# Designing a minibinder for a Micrococcaceae ferredoxin

This site on a Micrococcaceae (2Fe-2S) ferredoxin poses a mixed chemical problem: an exposed strand needs backbone hydrogen bonds, the hydrophobic patch beside it needs covering, and arginines surround both. The starting minibinder, 75 residues long, meets it with a strand, a helix and a C-terminal tail.

Target sequence: MDWKPPPRSGKDPDGPVLVWCAGHRCAALRRLSGGQDHDEQIRATIRQTSGGVLIESRCLGRCELAGVAAVARRDGRSGRIGPLAWFTGLENGTRFAALRRWIASGGPREADIPNQGAPPILEDAACGVTPPPQVRRG

Starting binder: MKRYRVILNYKYDEELDRYVPLPNGPETVTIEVNPEPALEDAVEVVLALRGLRSSAEITVLDEDGNKVEVYVELV

Here is the predicted structure of the unmutated complex.
Amino acid sequence: MDWKPPPRSGKDPDGPVLVWCAGHRCAALRRLSGGQDHDEQIRATIRQTSGGVLIESRCLGRCELAGVAAVARRDGRSGRIGPLAWFTGLENGTRFAALRRWIASGGPREADIPNQGAPPILEDAACGVTPPPQVRRG
Amino acid sequence: MKRYRVILNYKYDEELDRYVPLPNGPETVTIEVNPEPALEDAVEVVLALRGLRSSAEITVLDEDGNKVEVYVELV
Repeated sequence: MDWKPPPRSGKDPDGPVLVWCAGHRCAALRRLSGGQDHDEQIRATIRQTSGGVLIESRCLGRCELAGVAAVARRDGRSGRIGPLAWFTGLENGTRFAALRRWIASGGPREADIPNQGAPPILEDAACGVTPPPQVRRG
Repeated sequence: MKRYRVILNYKYDEELDRYVPLPNGPETVTIEVNPEPALEDAVEVVLALRGLRSSAEITVLDEDGNKVEVYVELV
């Protein structure tokens, strides 16, 4: 297919973006914490969202913290993904359940505020924000 | 949702002014999106998180293993 950016008509839904660590260390930690099904559960959750984006990687440069994930929002009008809010300790079942409920409800409502609406238990798990990518659009 | 695999093969080396293989060999990132136009937006995030510059450093495959043309360049 010839390269051409898809038109942005304003009809694309906004949606949550989830960056999920699937590396060996994160997976081992989940198994030790009783979270061996977390990968499948979070995939099912994001798949049911309107406009959801799942990025799943073995290592995204933050795996030293173990049990990490990032949440952001994609603006359906522009296609831009905003800053990423990072959370750690997600092998903890209570934190994971809170993450799932937040994602299921659509995650942050505005791209510029990636931690907007995060449950209080995740506020204690917050470990940084990554700025959005700087993209050459022409 | 549509599922894609992004294979990270190369990294641009500023000193050599060329693409070199990743030091630990190829890595795979899985992307799932709905709708399909979000694929490029997700690829932008992957490139940024991994310190890569453009789609020249990666290969994108759909569920059937067919190459998908993606054109992304970070500043």

Structures and outcomes are all computed rather than measured, with each change in binding reflecting how a structure prediction model rates that variant's interface. Each candidate is compared with the baseline, the best design so far. Residues belong to the binder unless marked as the target's.

## The helix and the tail

What happens with lysine in place of Glu40, glutamine in place of Arg50 and phenylalanine in place of Tyr71? Only Arg50, on the helix, has a steady contact, with target Leu60.

Prediction: The candidate scores level with the baseline, which stays. Gln50 hydrogen-bonds to the backbone of target Cys59, suggesting that this position needs no positive charge.

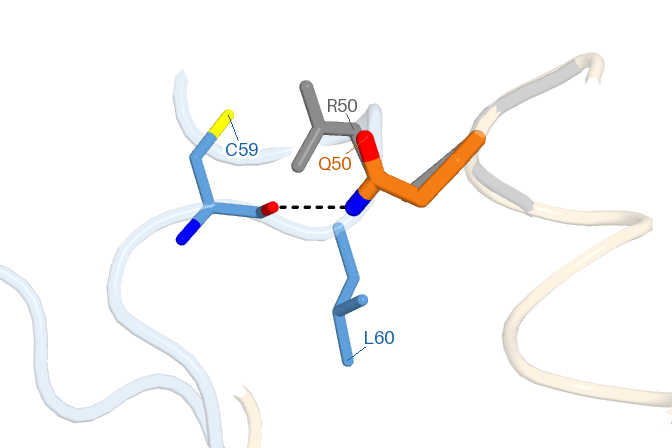
Glutamine in place of Arg50 near target Cys59 and Leu60, with old side chains gray, new ones orange and target residues blue. The close-ups each come from a single predicted structure, whose polar contacts are dashed; a bond that most other predictions lack is treated as absent in the text.

How about tyrosine in place of Arg50 and glycine in place of Val75? The terminal valine lies along target Gln134, Val135 and Arg136.

Prediction: Little changes, and neither mutation is kept. Tyr50 hydrogen-bonds to target Ser57 and Cys59. Gly75 retains the backbone bond to target Gln134, which may matter more than the side chain.

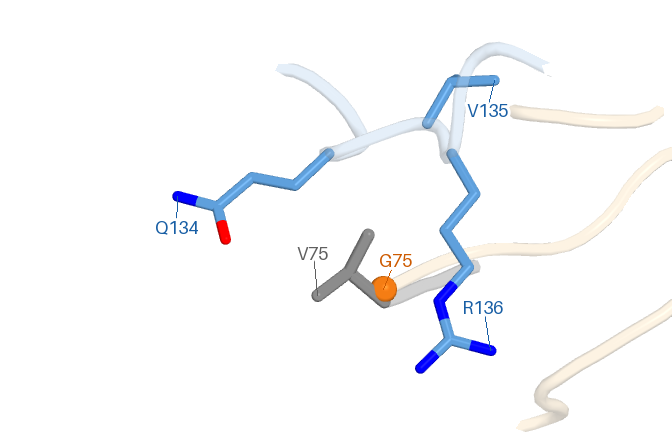
Glycine in place of Val75 beside target Gln134, Val135 and Arg136.

Does anything follow from serine in place of Ala48 and lysine in place of Glu69? Ala48 rests on target Pro133, while Glu69, in a loop, has no regular partner.

Prediction: The score is about the same, so the baseline stands. Serine is small enough to keep the proline contact, and Lys69 remains unengaged.

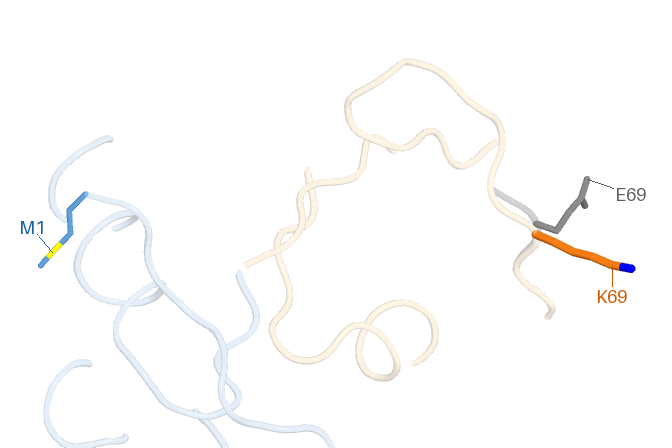
Lysine in place of Glu69, shown with target Met1.

What of tyrosine in place of Glu27, glutamine in place of Glu44 and methionine in place of Leu74? Glu27 is free. Glu44 and Leu74 both touch target Val135, and Glu44 also meets target Pro133 and forms a salt bridge with target Arg137.

Prediction: The candidate is inferior by the score and is dropped. Gln44 retains only the valine contact, and Met74 merely grazes the target. A looser hold on the target's C-terminal segment is a plausible cause.

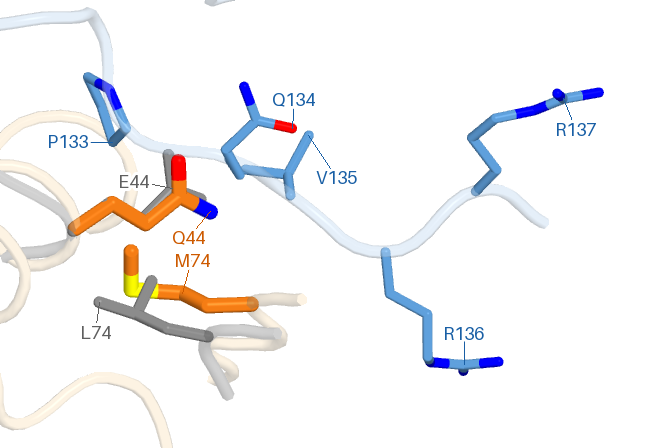
Glutamine in place of Glu44 and methionine in place of Leu74, along target Pro133 to Arg137.

## The helix and its neighbouring loops

What results from phenylalanine in place of both Pro37 and Asp41, with arginine in place of Glu73? Pro37 only skims the target, Asp41 forms salt bridges with target Arg8 and Arg74, and Glu73 with target Arg136.

Prediction: The candidate ties and is set aside. The binder shifts, bringing Phe37 against target Pro13 and Phe41 against target Val17, Val53 and Ile81, while Arg73 leaves target Arg136. New hydrophobic contact may offset the lost charge pairs.

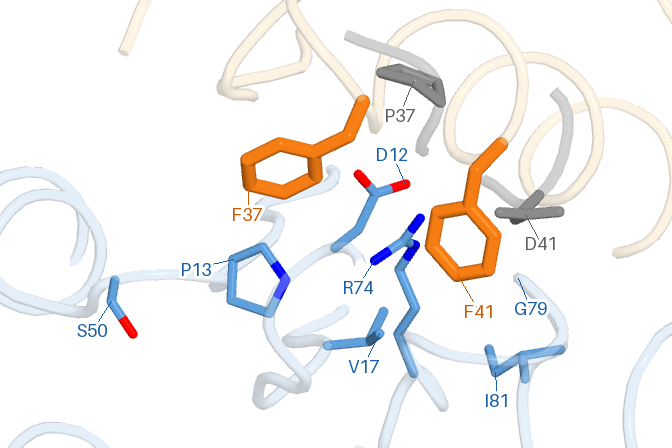
Phenylalanine in place of Asp41 and Pro37, with target Asp12, Pro13, Val17, Arg74 and Ile81.

How does the binder fare with proline in place of Arg3, aspartate in place of Glu27 and valine in place of Ala42? Arg3 sits near the like charge of target Arg47, Glu27 has no partner, and Ala42 faces target Ile55.

Prediction: It scores far below the baseline and is discarded. Asp27 pairs with target Arg58 and Val42 reaches target Val53, but Asp41 loses target Ile81. Valine may crowd the helix, or proline may disturb the first strand.

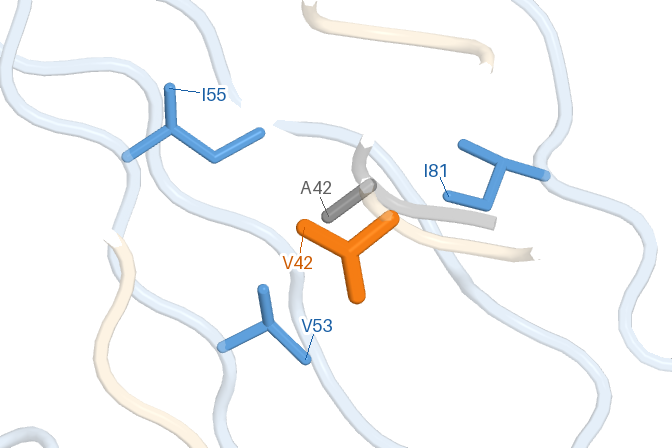
Valine in place of Ala42 among target Val53, Ile55 and Ile81.

And with arginine in place of Asn34 and glutamine in place of Leu49? Asn34 shares a backbone bond with target Gly52, and Leu49 covers target Val19, Leu60, Leu84 and Trp86.

Prediction: The score hardly moves, and the baseline holds. Arg34 bonds to the backbone of target Arg47 and Thr49, perhaps compensating for Gln49's faint contact with the hydrophobic patch.

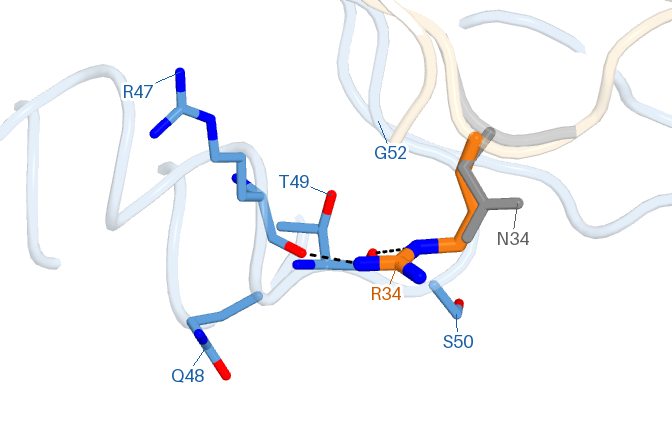
Arginine in place of Asn34 near target Arg47, Thr49, Ser50 and Gly52.

What comes of tyrosine in place of Ile31, glutamate in place of Pro35 and lysine in place of Leu74? Ile31 brushes target Leu54 and Ile55, Pro35 meets target Asp12 and Pro13, and Leu74 touches target Val135.

Prediction: The set is predicted to destabilize the complex greatly and is rejected. Tyr31 presses on target Ile55, which Val46 loses, and Glu35 sits near the negative target Asp12. Lys74 and Glu44 both lose target Val135. Crowding at the strand or release of the tail could be responsible.

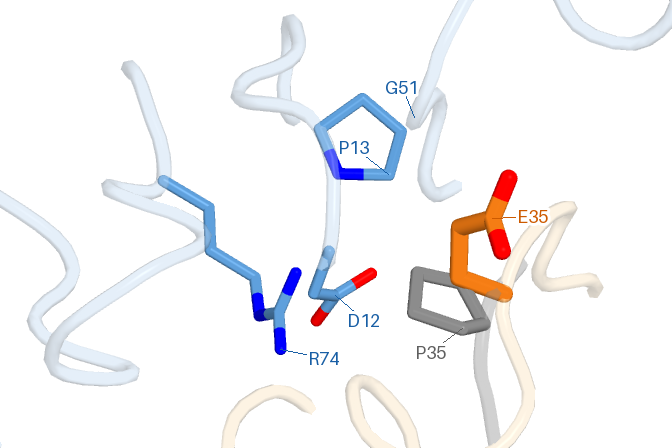
Glutamate in place of Pro35, with target Asp12, Pro13, Gly51 and Arg74.

Does it matter to have histidine in place of Arg3 and aspartate in place of Glu69? Arg3 neighbours target Arg47, and Glu69 is unpaired.

Prediction: The result is even, and neither is adopted. Neither new residue holds a contact, so the repulsion removed at position 3 was probably minor.

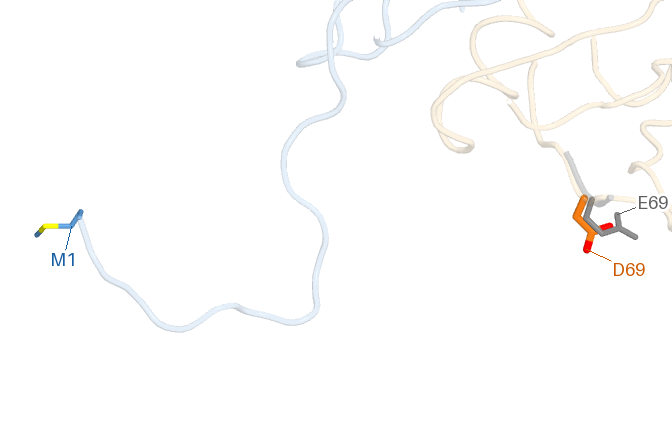
Aspartate in place of Glu69, shown with target Met1.

What about tyrosine in place of Ala42 and glutamine in place of Val75? The alanine contacts target Ile55, and the valine's backbone bonds to target Gln134.

Prediction: This candidate falls far below the baseline and is dropped. Tyr42 reaches target Val53, Arg74 and Ile81, but the binder moves, Val46 leaves target Ile55, and Gln75 loses the backbone bond. The ring probably needs more room than the helix face allows.

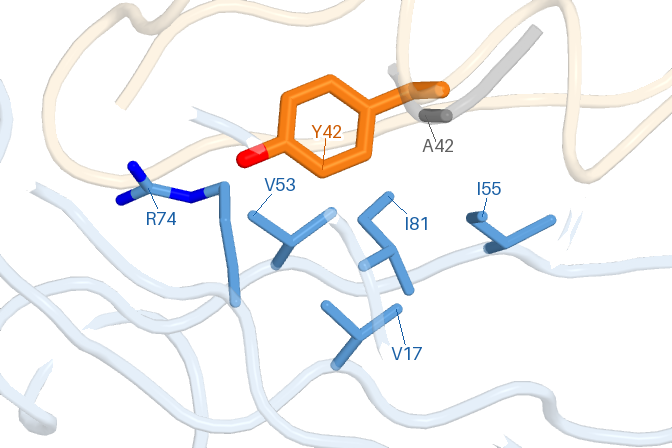
Tyrosine in place of Ala42 among target Val17, Val53, Ile55, Arg74 and Ile81.

How do valine in place of Ile31, phenylalanine in place of Leu52 and aspartate in place of Glu73 compare? Ile31 lightly touches the target strand, Leu52 is unengaged, and Glu73 pairs with target Arg136.

Prediction: They score on a par with the baseline, which remains. Val31 and Phe52 add no contacts, and the shorter Asp73 preserves both salt bridge and backbone bond.

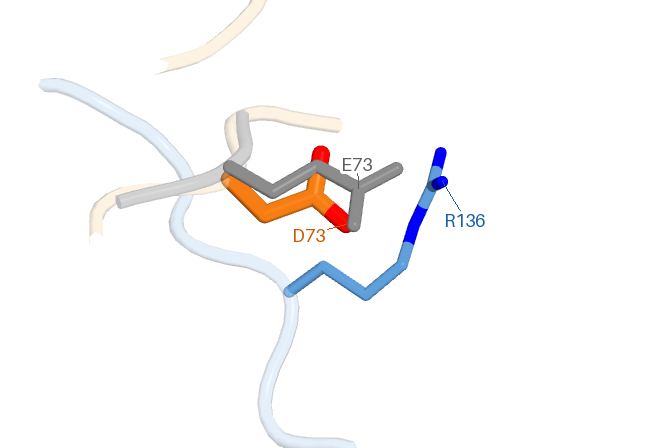
Aspartate in place of Glu73 beside target Arg136.

What is the effect of tyrosine in place of Arg3 and phenylalanine in place of both Ala42 and Leu49? These lie by target Arg47, Ile55 and the patch around Trp86, respectively.

Prediction: The candidate is far inferior by the score and is discarded. The model cannot place it reliably, leaving no contacts to interpret, though crowding at position 42 would fit the earlier candidates.

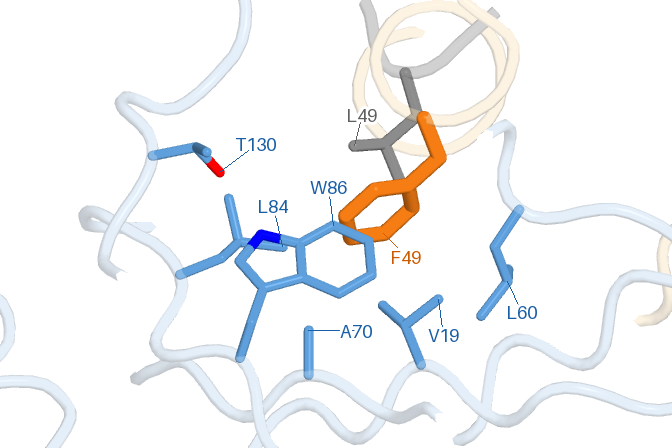
Phenylalanine in place of Leu49, with target Val19, Leu60, Leu84 and Trp86.

## The strand and the rim

What happens with valine in place of Ile31 and phenylalanine in place of Val68? Ile31 skims target Leu54 and Ile55, and Val68, in a loop, has no steady partner.

Prediction: The pair is predicted to stabilize the complex and becomes the baseline. Phe68 lies against target Trp3, Lys4 and Pro5, while Glu36 and Pro37 pick up target Pro6 and Pro7. Val31's contacts are unchanged, so engaging the target's N-terminus is the likelier explanation.

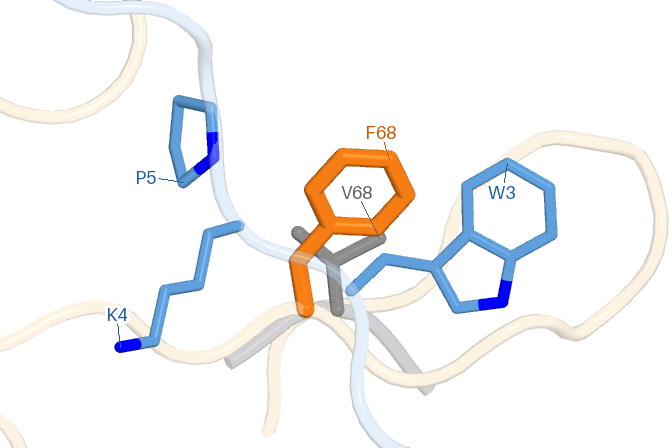
Phenylalanine in place of Val68 with target Trp3, Lys4 and Pro5.

What follows from tryptophan in place of both Met1 and Asn66, with methionine in place of Leu49? Met1 touches target Arg47 and Val53, Asn66 target Trp3, and Leu49 the hydrophobic patch.

Prediction: The score drops far below the new baseline, and none is kept. Trp1 contacts target Ile46 and Arg47, Met49 loses target Leu84, and Trp66 meets target Met1. Backbone bonds from Lys67 and Glu69 to target Trp3 vanish, perhaps disrupted by the bulk at position 66.

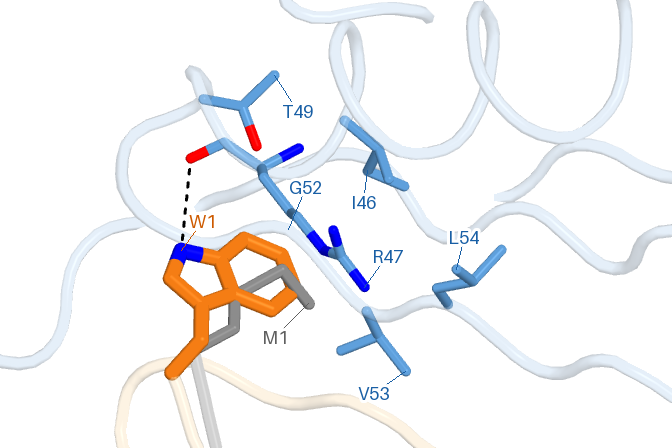
Tryptophan in place of Met1 near target Ile46, Arg47, Gly52 and Val53.

How about arginine in place of Glu36 and methionine in place of Val46? These helix residues touch target Pro6 and Ile55, respectively.

Prediction: A large destabilization is predicted, so the baseline stays. Arg36 keeps its contact and adds target Trp3, but Met46 loses target Ile55. A long, flexible side chain may fit there less well than compact valine.

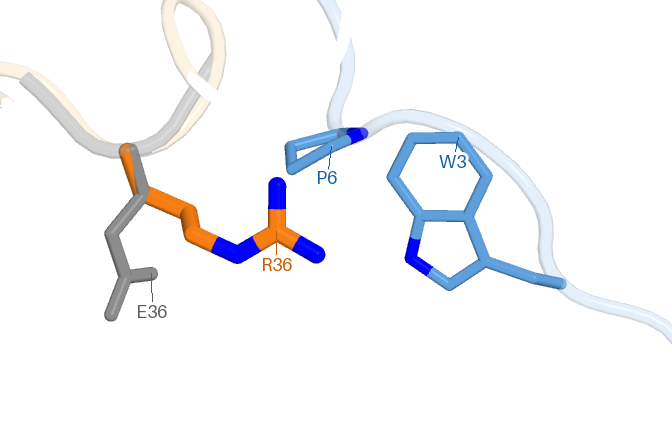
Arginine in place of Glu36 with target Trp3 and Pro6.

What do valine in place of Thr28, aspartate in place of Pro35 and valine in place of Phe68 do? Thr28 is free, Pro35 meets target Asp12 and Pro13, and Phe68 the target's N-terminus.

Prediction: The candidate roughly matches the baseline and is not adopted. Asp35 sits near target Asp12, and the contacts of position 68 disappear. The contacts do not explain the tie, which casts doubt on how much Phe68 contributes.

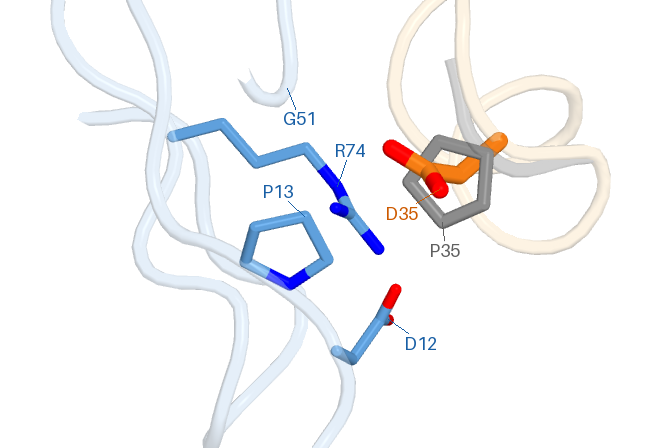
Aspartate in place of Pro35, with target Asp12, Pro13, Gly51 and Arg74.

What of valine in place of both Ala42 and Leu74, with leucine in place of Glu69? Ala42 now grazes target Val53, Ile55 and Ile81, Leu74 touches target Val135, and Glu69 lies along target Asp2, Trp3 and Lys4.

Prediction: It scores far below the baseline and is rejected. No dependable pose emerges, but every change at position 42 or 74 has accompanied a loss, so both are suspects.

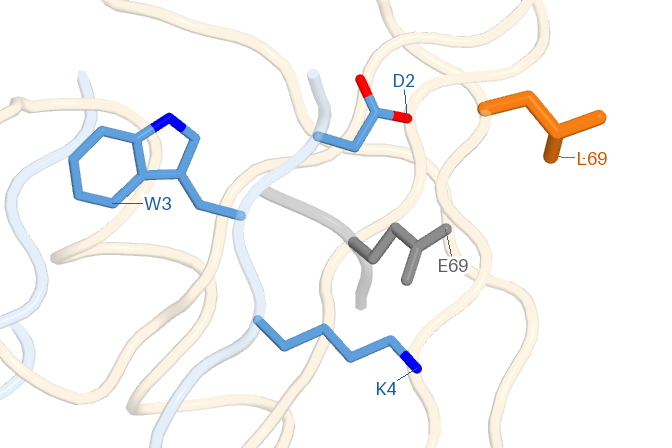
Leucine in place of Glu69, laid onto the baseline's pose beside target Asp2, Trp3 and Lys4.

What results from serine in place of Glu32, glutamate in place of Pro35 and aspartate in place of Glu73? Glu32 pairs with target Arg47 and bonds to the backbone of target Leu54, Pro35 meets target Asp12 and Pro13, and Glu73 pairs with target Arg136.

Prediction: The candidate is superior by the score and becomes the baseline. Ser32 gives up the salt bridge but keeps the backbone bond, and the other two retain their partners. Met1 and Asn34 gain target Ile46, possibly because serine leaves room, though no mutation is isolated. Glu35 is evidently tolerable despite target Asp12.

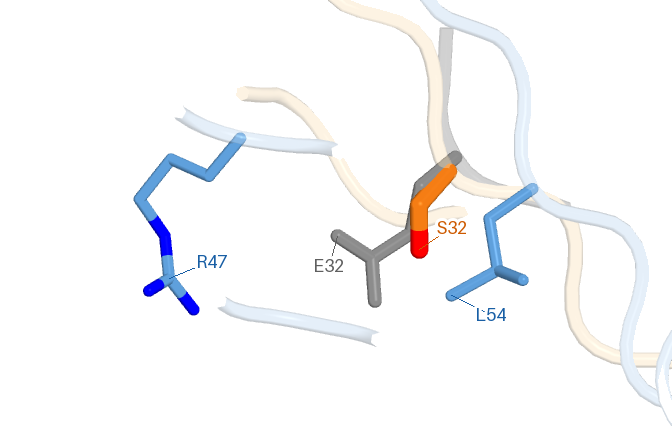
Serine in place of Glu32 beside target Arg47 and Leu54.

## What this target wants

That last candidate is the best overall, scoring above the start with a confidently predicted interface. It carries Val31, Ser32, Glu35, Phe68 and Asp73.

Final binder: MKRYRVILNYKYDEELDRYVPLPNGPETVTVSVNEEPALEDAVEVVLALRGLRSSAEITVLDEDGNKFEVYVDLV

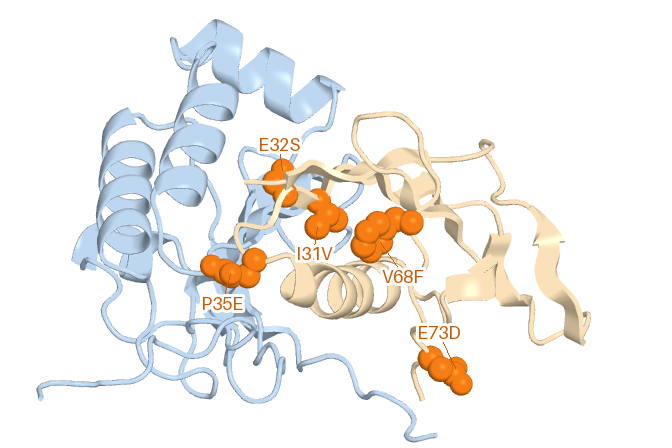
The final complex, with the target pale blue, the binder pale orange and the changed side chains as orange spheres.

The predictions favor a strand whose positions 30, 32 and 34 make backbone bonds to target Glu56, Leu54 and Gly52, with serine sufficient at 32. On the helix, they favor tiny Ala42 and compact Val45 and Val46 over target Ile55. Leu49 covers the patch at target Trp86, and Asp41 and Glu44 meet target Arg74 and Val135, though positions 41, 49 and 50 allow some variation.

In the tail, they favor an acid at 73 for target Arg136, leucine at 74 for target Val135, and a backbone bond from 75 to target Gln134. Phe68 is less certain, since its contacts are absent from the final interface.

Although mutations always came in groups, the predictions argue most consistently against enlarging Ala42 or replacing Leu74, and more tentatively against bulk at positions 31, 46 and 66.